# A nanobody against a bacterial DUF4936 family protein: design review

## The two chains and the site

The target is a DUF4936 family protein from a bacterium, and the sequence shown may be a single domain of it. The binder is a nanobody, with residues numbered sequentially along the chain rather than by an antibody scheme.

Target sequence: MNIYHVWCNLKESRRDLEFAENVRALMEFLVKSGDMSAWRLTRRKLGFGPNELGEFHITMEFPSLVELEKTFGDMARRSGELEELHRKVFVMVTDFRSGLSRDFPDKERSG

Starting nanobody: QVQLVESGGGLVQPGRSLRLSCAASGYTVRFHLMAWYRQAPGKQRELVASITGFGFTDYADSVKGRFTISRDNGKNTVYLQMNSLKPEDTAVYYCNVDSRPYWGQGTQVTVSS

All of this is computed: structures are modelled, and each outcome rests on how a structure prediction model scores the interface, not on an assay.

The site is largely greasy and aromatic. The target's Tyr4, Phe72, Met75, Phe90 and Phe96 form its hydrophobic part, with His86 among them, Glu69 on one side and Arg97 on another. In the starting model, the binder's CDR2 did most of the work: Phe54 reached all five hydrophobic residues and His86, and its backbone hydrogen-bonded with that of Ala76. Phe56 lay against His86 and Phe90. From CDR1, Arg30 formed a salt bridge with Glu69, Phe31 packed beside it, and Leu33 met Phe96. CDR3 added only Ser99, against Arg97.

## The CDR2 tip, with CDR1 and CDR3 beside it

Round 1 combined four substitutions: alanine in place of Gly53, tyrosine in place of Phe54, asparagine in place of Gly55 and arginine in place of Ser99. The result was a large predicted loss, and the starting design remained the current lead. The variant could not be placed reliably, so it offers no new contacts to read. Arginine at 99 would bring positive charge towards the target's Arg97, a possible source of repulsion, but the four changes cannot be separated.

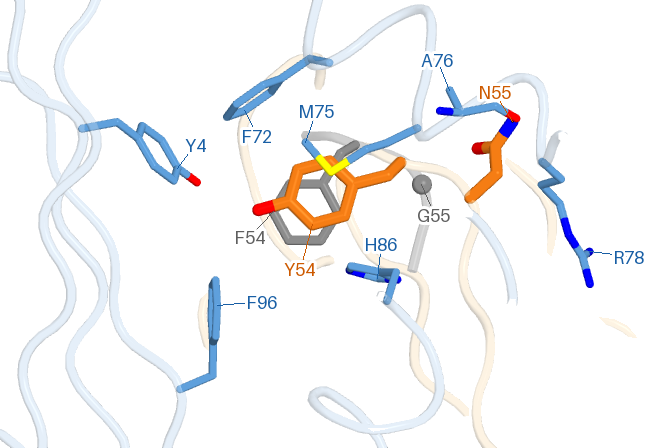
Tyrosine in place of Phe54 and asparagine in place of Gly55, near target residues Tyr4, Phe72, Met75, Ala76, Arg78, His86 and Phe96; old side chains are gray, new ones orange and the target's blue. Only one of the repeated predictions is pictured each time, with dashes for its possible hydrogen bonds; the description keeps to bonds found in a majority of the models.

Round 2 also made four changes to the current lead: tyrosine in place of Arg30, valine in place of Leu33, histidine in place of Phe54 and glycine in place of Asp98. Together they scored far below it, and none was kept. Tyrosine cannot replace arginine's charge opposite Glu69, and histidine is more polar than the phenylalanine it replaced among greasy residues. Either could have contributed; the round does not say which did.

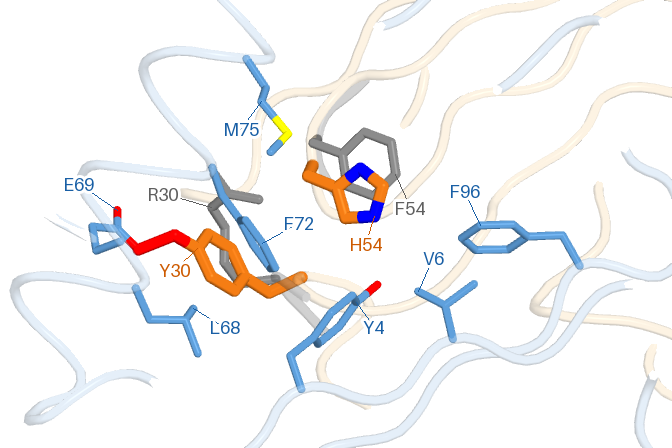
Histidine in place of Phe54 and tyrosine in place of Arg30, near target residues Tyr4, Val6, Leu68, Glu69, Phe72, Met75 and Phe96.

Round 3 tested a single substitution, tryptophan in place of Ser99. It is predicted to be strongly harmful in this lead, which stayed unchanged. Serine had made a small contact with Arg97. Tryptophan is far bulkier, and the loop may have had no room for it in this arrangement, though no dependable model shows where it would go.

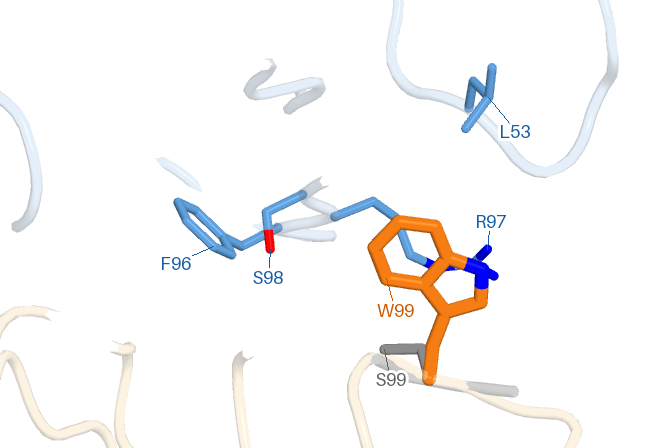
Tryptophan in place of Ser99, laid onto the earlier design's pose, near target residues Leu53, Phe96, Arg97 and Ser98.

## Phe54 and its surroundings

Round 4 put valine in place of Phe54, a predicted loss against the current lead, so phenylalanine stayed. Valine is hydrophobic too, but much smaller. It probably could not cover the surface that phenylalanine shared with Tyr4, Phe72, Met75, Phe90 and Phe96.

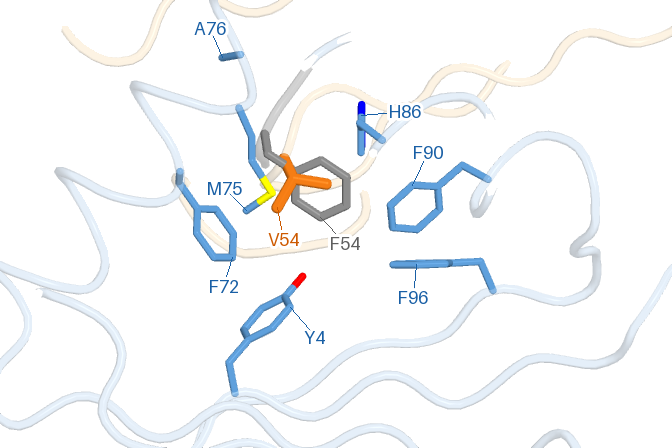
Valine in place of Phe54, near target residues Tyr4, Phe72, Met75, Ala76, His86, Phe90 and Phe96.

Round 5 tried leucine in place of the same Phe54. This, too, scored below the current lead and was dropped. Leucine is larger than valine and just as greasy, which suggests that hydrophobic character alone was not enough here. The modelled contacts cannot say more, because the new pose was uncertain.

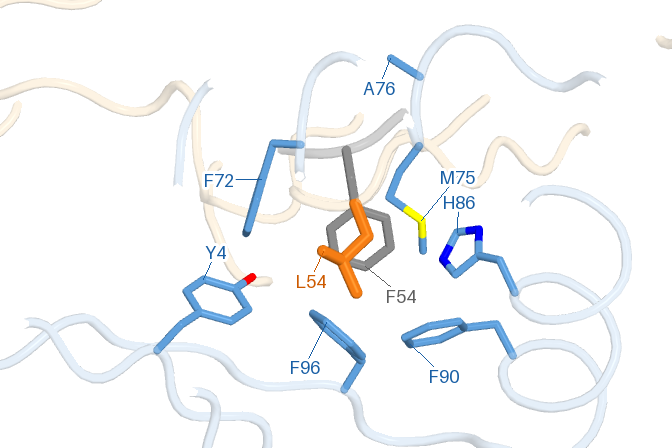
Leucine in place of Phe54, near target residues Tyr4, Phe72, Met75, Ala76, His86, Phe90 and Phe96.

Round 6 returned to CDR3 with glycine in place of Ser99. The change is predicted to be harmless, with a score about level with the current lead, and serine was retained. Glycine has no side chain to offer, and the contact with Arg97 shrank to almost nothing. Serine's contact was probably worth little at this stage.

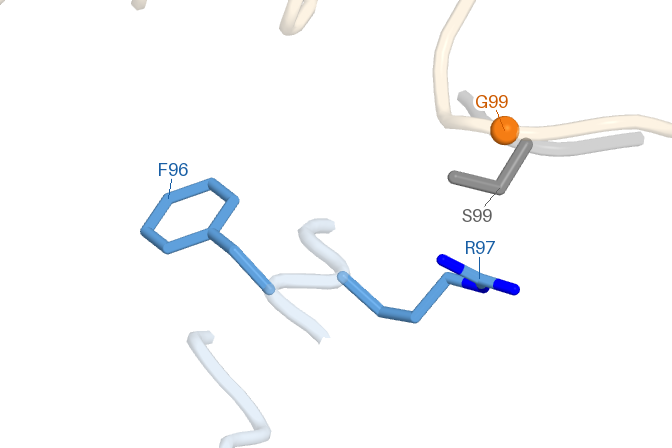
Glycine in place of Ser99, near target residues Phe96 and Arg97.

Round 7 placed phenylalanine in place of Gly53, next to Phe54. A large predicted loss followed, and glycine stayed. Gly53 had only grazed Phe72. A big aromatic side chain may have crowded the tip of the loop, although the model gave no trustworthy position for it.

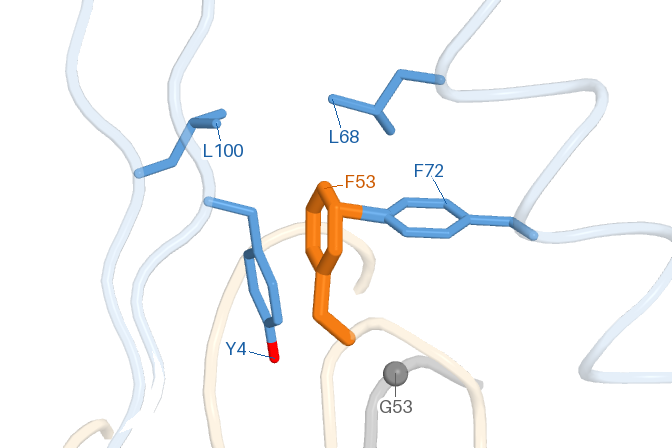
Phenylalanine in place of Gly53, near target residues Tyr4, Leu68, Phe72 and Leu100.

## Farther along CDR2

Round 8 set tryptophan in place of Phe56. It scored above the current lead and became the new one, so Trp56 was carried forward. Phenylalanine had touched His86 and Phe90; tryptophan kept both and added Arg87 and Val91. Its larger aromatic surface is the likely reason. Arg30 also gained a contact with Phe72.

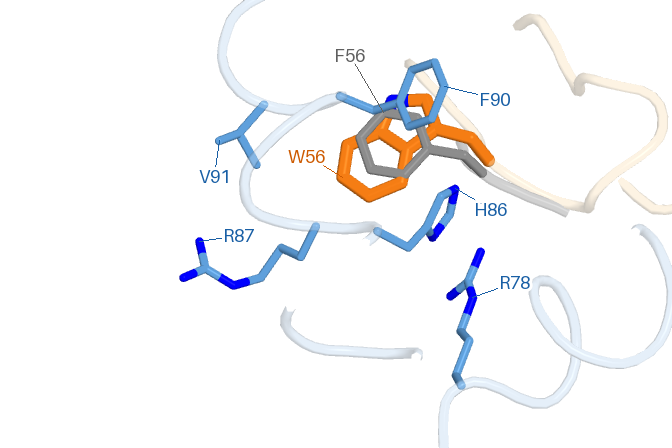
Tryptophan in place of Phe56, near target residues Arg78, His86, Arg87, Phe90 and Val91.

Round 9, now on the lead with Trp56, tested proline in place of Phe54. The predicted loss was large, and Phe54 remained. Proline gives up the aromatic ring and has no backbone NH to donate, so both the packing and the backbone hydrogen bonding with Ala76 may have suffered.

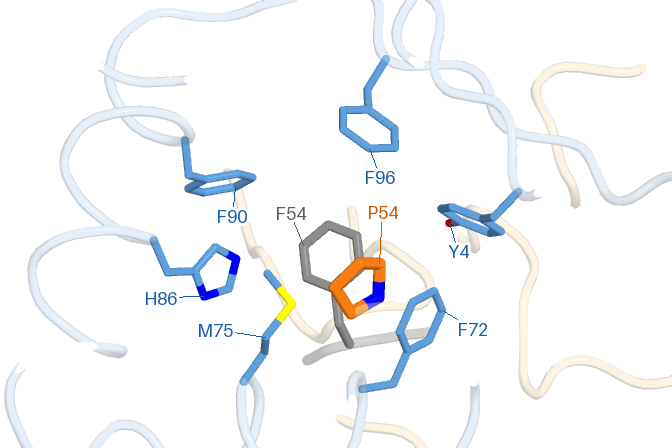
Proline in place of Phe54, near target residues Tyr4, Phe72, Met75, His86, Phe90 and Phe96.

## CDR1 and CDR2 together

Round 10 brought in four substitutions: aspartate in place of Leu33, proline in place of Gly53, methionine in place of Phe54 and serine in place of Gly55. The set gave a predicted gain, and all four entered the current lead. The binder shifted on the target. Asp33 now hydrogen-bonded to both the side chain and the backbone of Ser98, while Pro53 packed against Tyr4 and Phe72. Met54 reached Tyr4, Val6, Met60, Phe72 and Met75, and its backbone bonded to His86 instead of Ala76. The backbone at 55 kept its hydrogen bond to Arg78, and Trp56 gained Val6 and Cys8. Arg30 and Phe31 lost their contacts with Phe72, and Phe31 also lost Leu68. The new polar and greasy contacts plausibly outweighed those losses, but the credit belongs to the group.

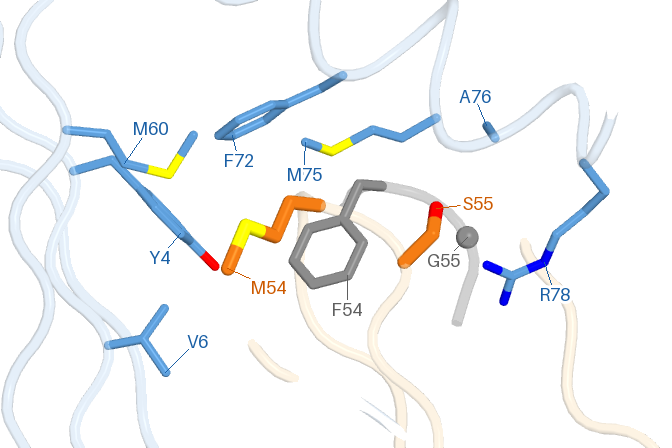
Methionine in place of Phe54 and serine in place of Gly55, near target residues Tyr4, Val6, Met60, Phe72, Met75, Ala76 and Arg78.

Round 11 put leucine in place of Thr52. The score barely moved, so threonine stayed in the current lead. Leucine kept Phe96 and added Val6, Arg97 and Ser98. Elsewhere, Ser50 lost Phe96, Met54 lost Val6 and Ser99 lost a hydrogen bond to Arg97. The gains and losses may simply have cancelled.

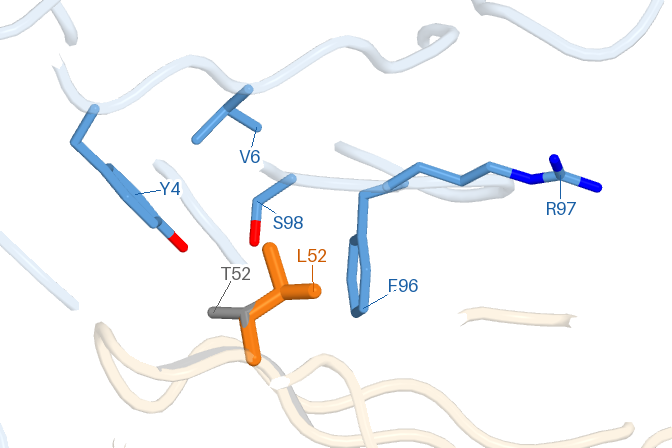
Leucine in place of Thr52, near target residues Tyr4, Val6, Phe96, Arg97 and Ser98.

Round 12 isolated one member of the earlier group by restoring leucine in place of Asp33. It scored far below the current lead, and aspartate was kept. Leucine cannot make the side-chain hydrogen bonds that aspartate made to Ser98, which probably explains much of the predicted loss.

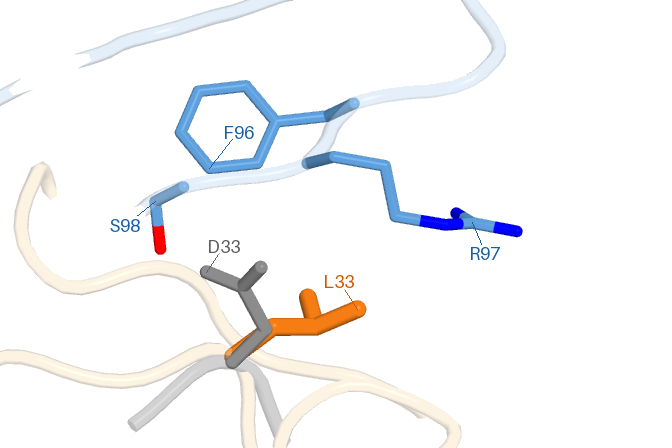
Leucine in place of Asp33, near target residues Phe96, Arg97 and Ser98.

## Within the CDR2 loop

Round 13 exchanged another member of that group, with valine in place of Pro53. Again the predicted loss was large, and proline stayed. Both residues are hydrophobic, so proline's stiffer backbone may matter as much as its packing on Tyr4 and Phe72.

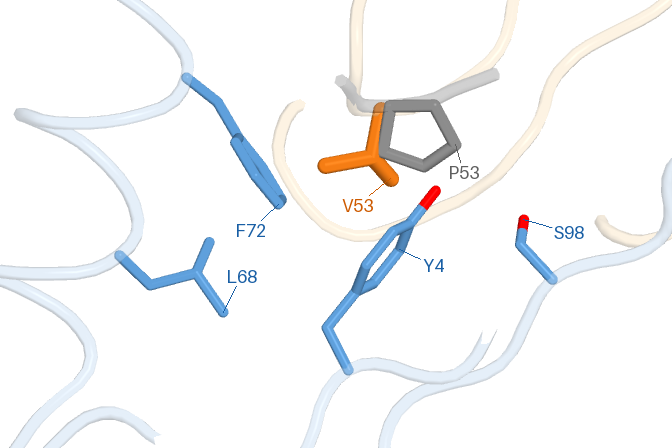
Valine in place of Pro53, near target residues Tyr4, Leu68, Phe72 and Ser98.

Round 14 tried leucine in place of Ile51. It made no real difference to the prediction, and isoleucine remained in the current lead. Either side chain merely grazed Phe96, and the two are alike in size and greasiness, so a flat result is unsurprising.

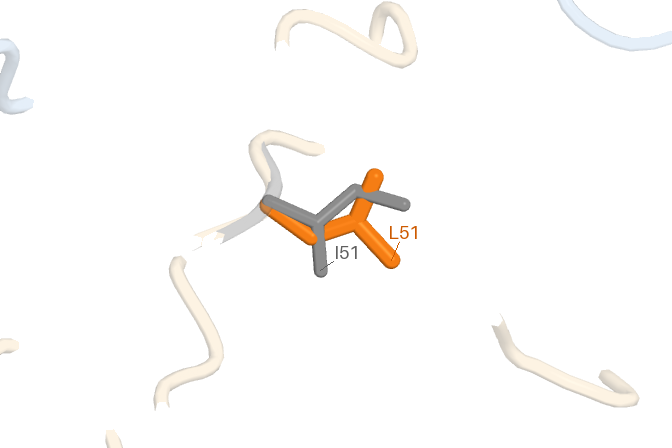
Leucine in place of Ile51, with no target residue close enough to be drawn.

## CDR3 and the wider surface

Round 15 revisited tryptophan in place of Ser99, this time in the shifted lead. Here it is predicted to be helpful, and Trp99 was carried forward. Serine had packed on Arg97 and hydrogen-bonded to it; tryptophan gave up that bond but covered both Phe96 and Arg97. Its broad aromatic surface probably paid for the exchange. Because the same change had failed in the first lead, its value appears to depend on the surrounding pose.

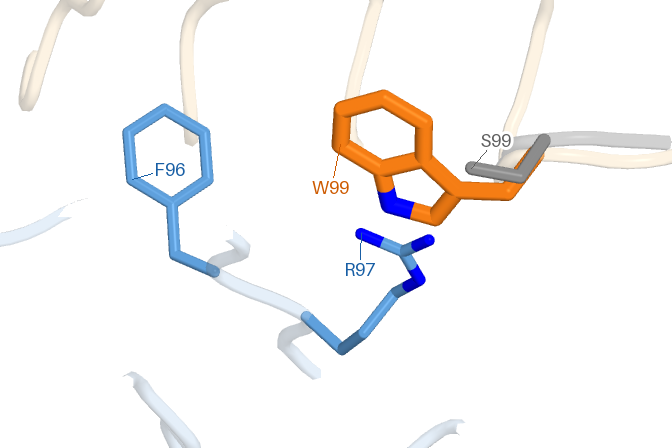
Tryptophan in place of Ser99, near target residues Phe96 and Arg97.

Round 16 combined isoleucine in place of Val29, leucine in place of Asp33, phenylalanine in place of Trp56 and threonine in place of Arg100. The set scored far below the current lead, and none was adopted. Val29 and Arg100 had no steady contact with the target. Losing Asp33 had been strongly harmful by itself and may account for much of this result; the cost of losing Trp56 cannot be separated.

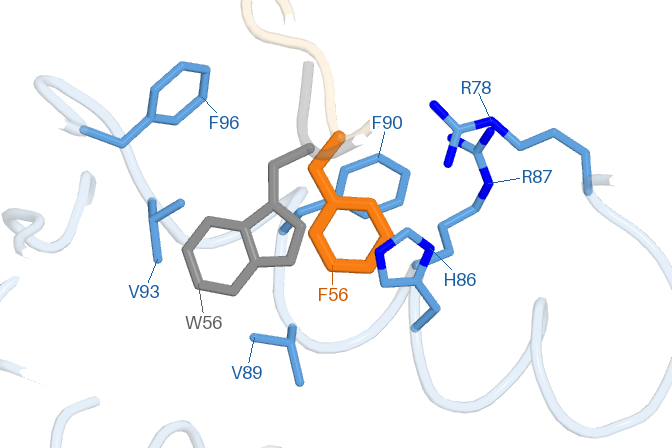
Phenylalanine in place of Trp56, laid onto the earlier design's pose, near target residues Arg78, His86, Arg87, Val89, Phe90, Val93 and Phe96.

The best design overall is therefore the lead from round 15, carrying Asp33, Pro53, Met54, Ser55, Trp56 and Trp99. It scores far above the starting nanobody.

Final nanobody: QVQLVESGGGLVQPGRSLRLSCAASGYTVRFHDMAWYRQAPGKQRELVASITPMSWTDYADSVKGRFTISRDNGKNTVYLQMNSLKPEDTAVYYCNVDWRPYWGQGTQVTVSS

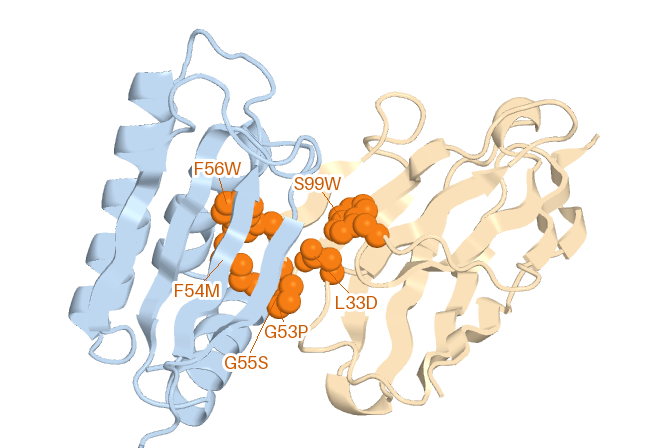
The whole final complex, with the target pale blue, the binder pale orange and the side chains that differ from the start shown as orange spheres.

## What this target wants from a binder

The predictions favor a CDR2 that fills the greasy site and polar or charged groups around it. At 56, a large aromatic is preferred: tryptophan improved on phenylalanine, and in the final model it spans Val6 to Phe96 and hydrogen-bonds to His86. Position 54 needs a sizeable hydrophobic side chain suited to the pose. Phenylalanine served the first arrangement, where valine, leucine and proline all lost; methionine served the second, though it arrived with other changes.

Proline is favored at 53 in the later pose, where valine failed. At 33, aspartate suits Ser98, and leucine should be avoided there. Tryptophan at 99 is worthwhile only once the binder sits in the shifted pose. Positions 51 and 52 tolerate leucine and offer little leverage.

Some contacts deserve keeping on chemical grounds, though no round tested them alone. Arg30 pairs with Glu69, and Asp58 forms a salt bridge with Lys11 and a hydrogen bond to Thr94. Lys64 sits near Lys11 with the same charge, a possible weak spot. Finally, a residue that fails in one pose merits another look after the pose changes.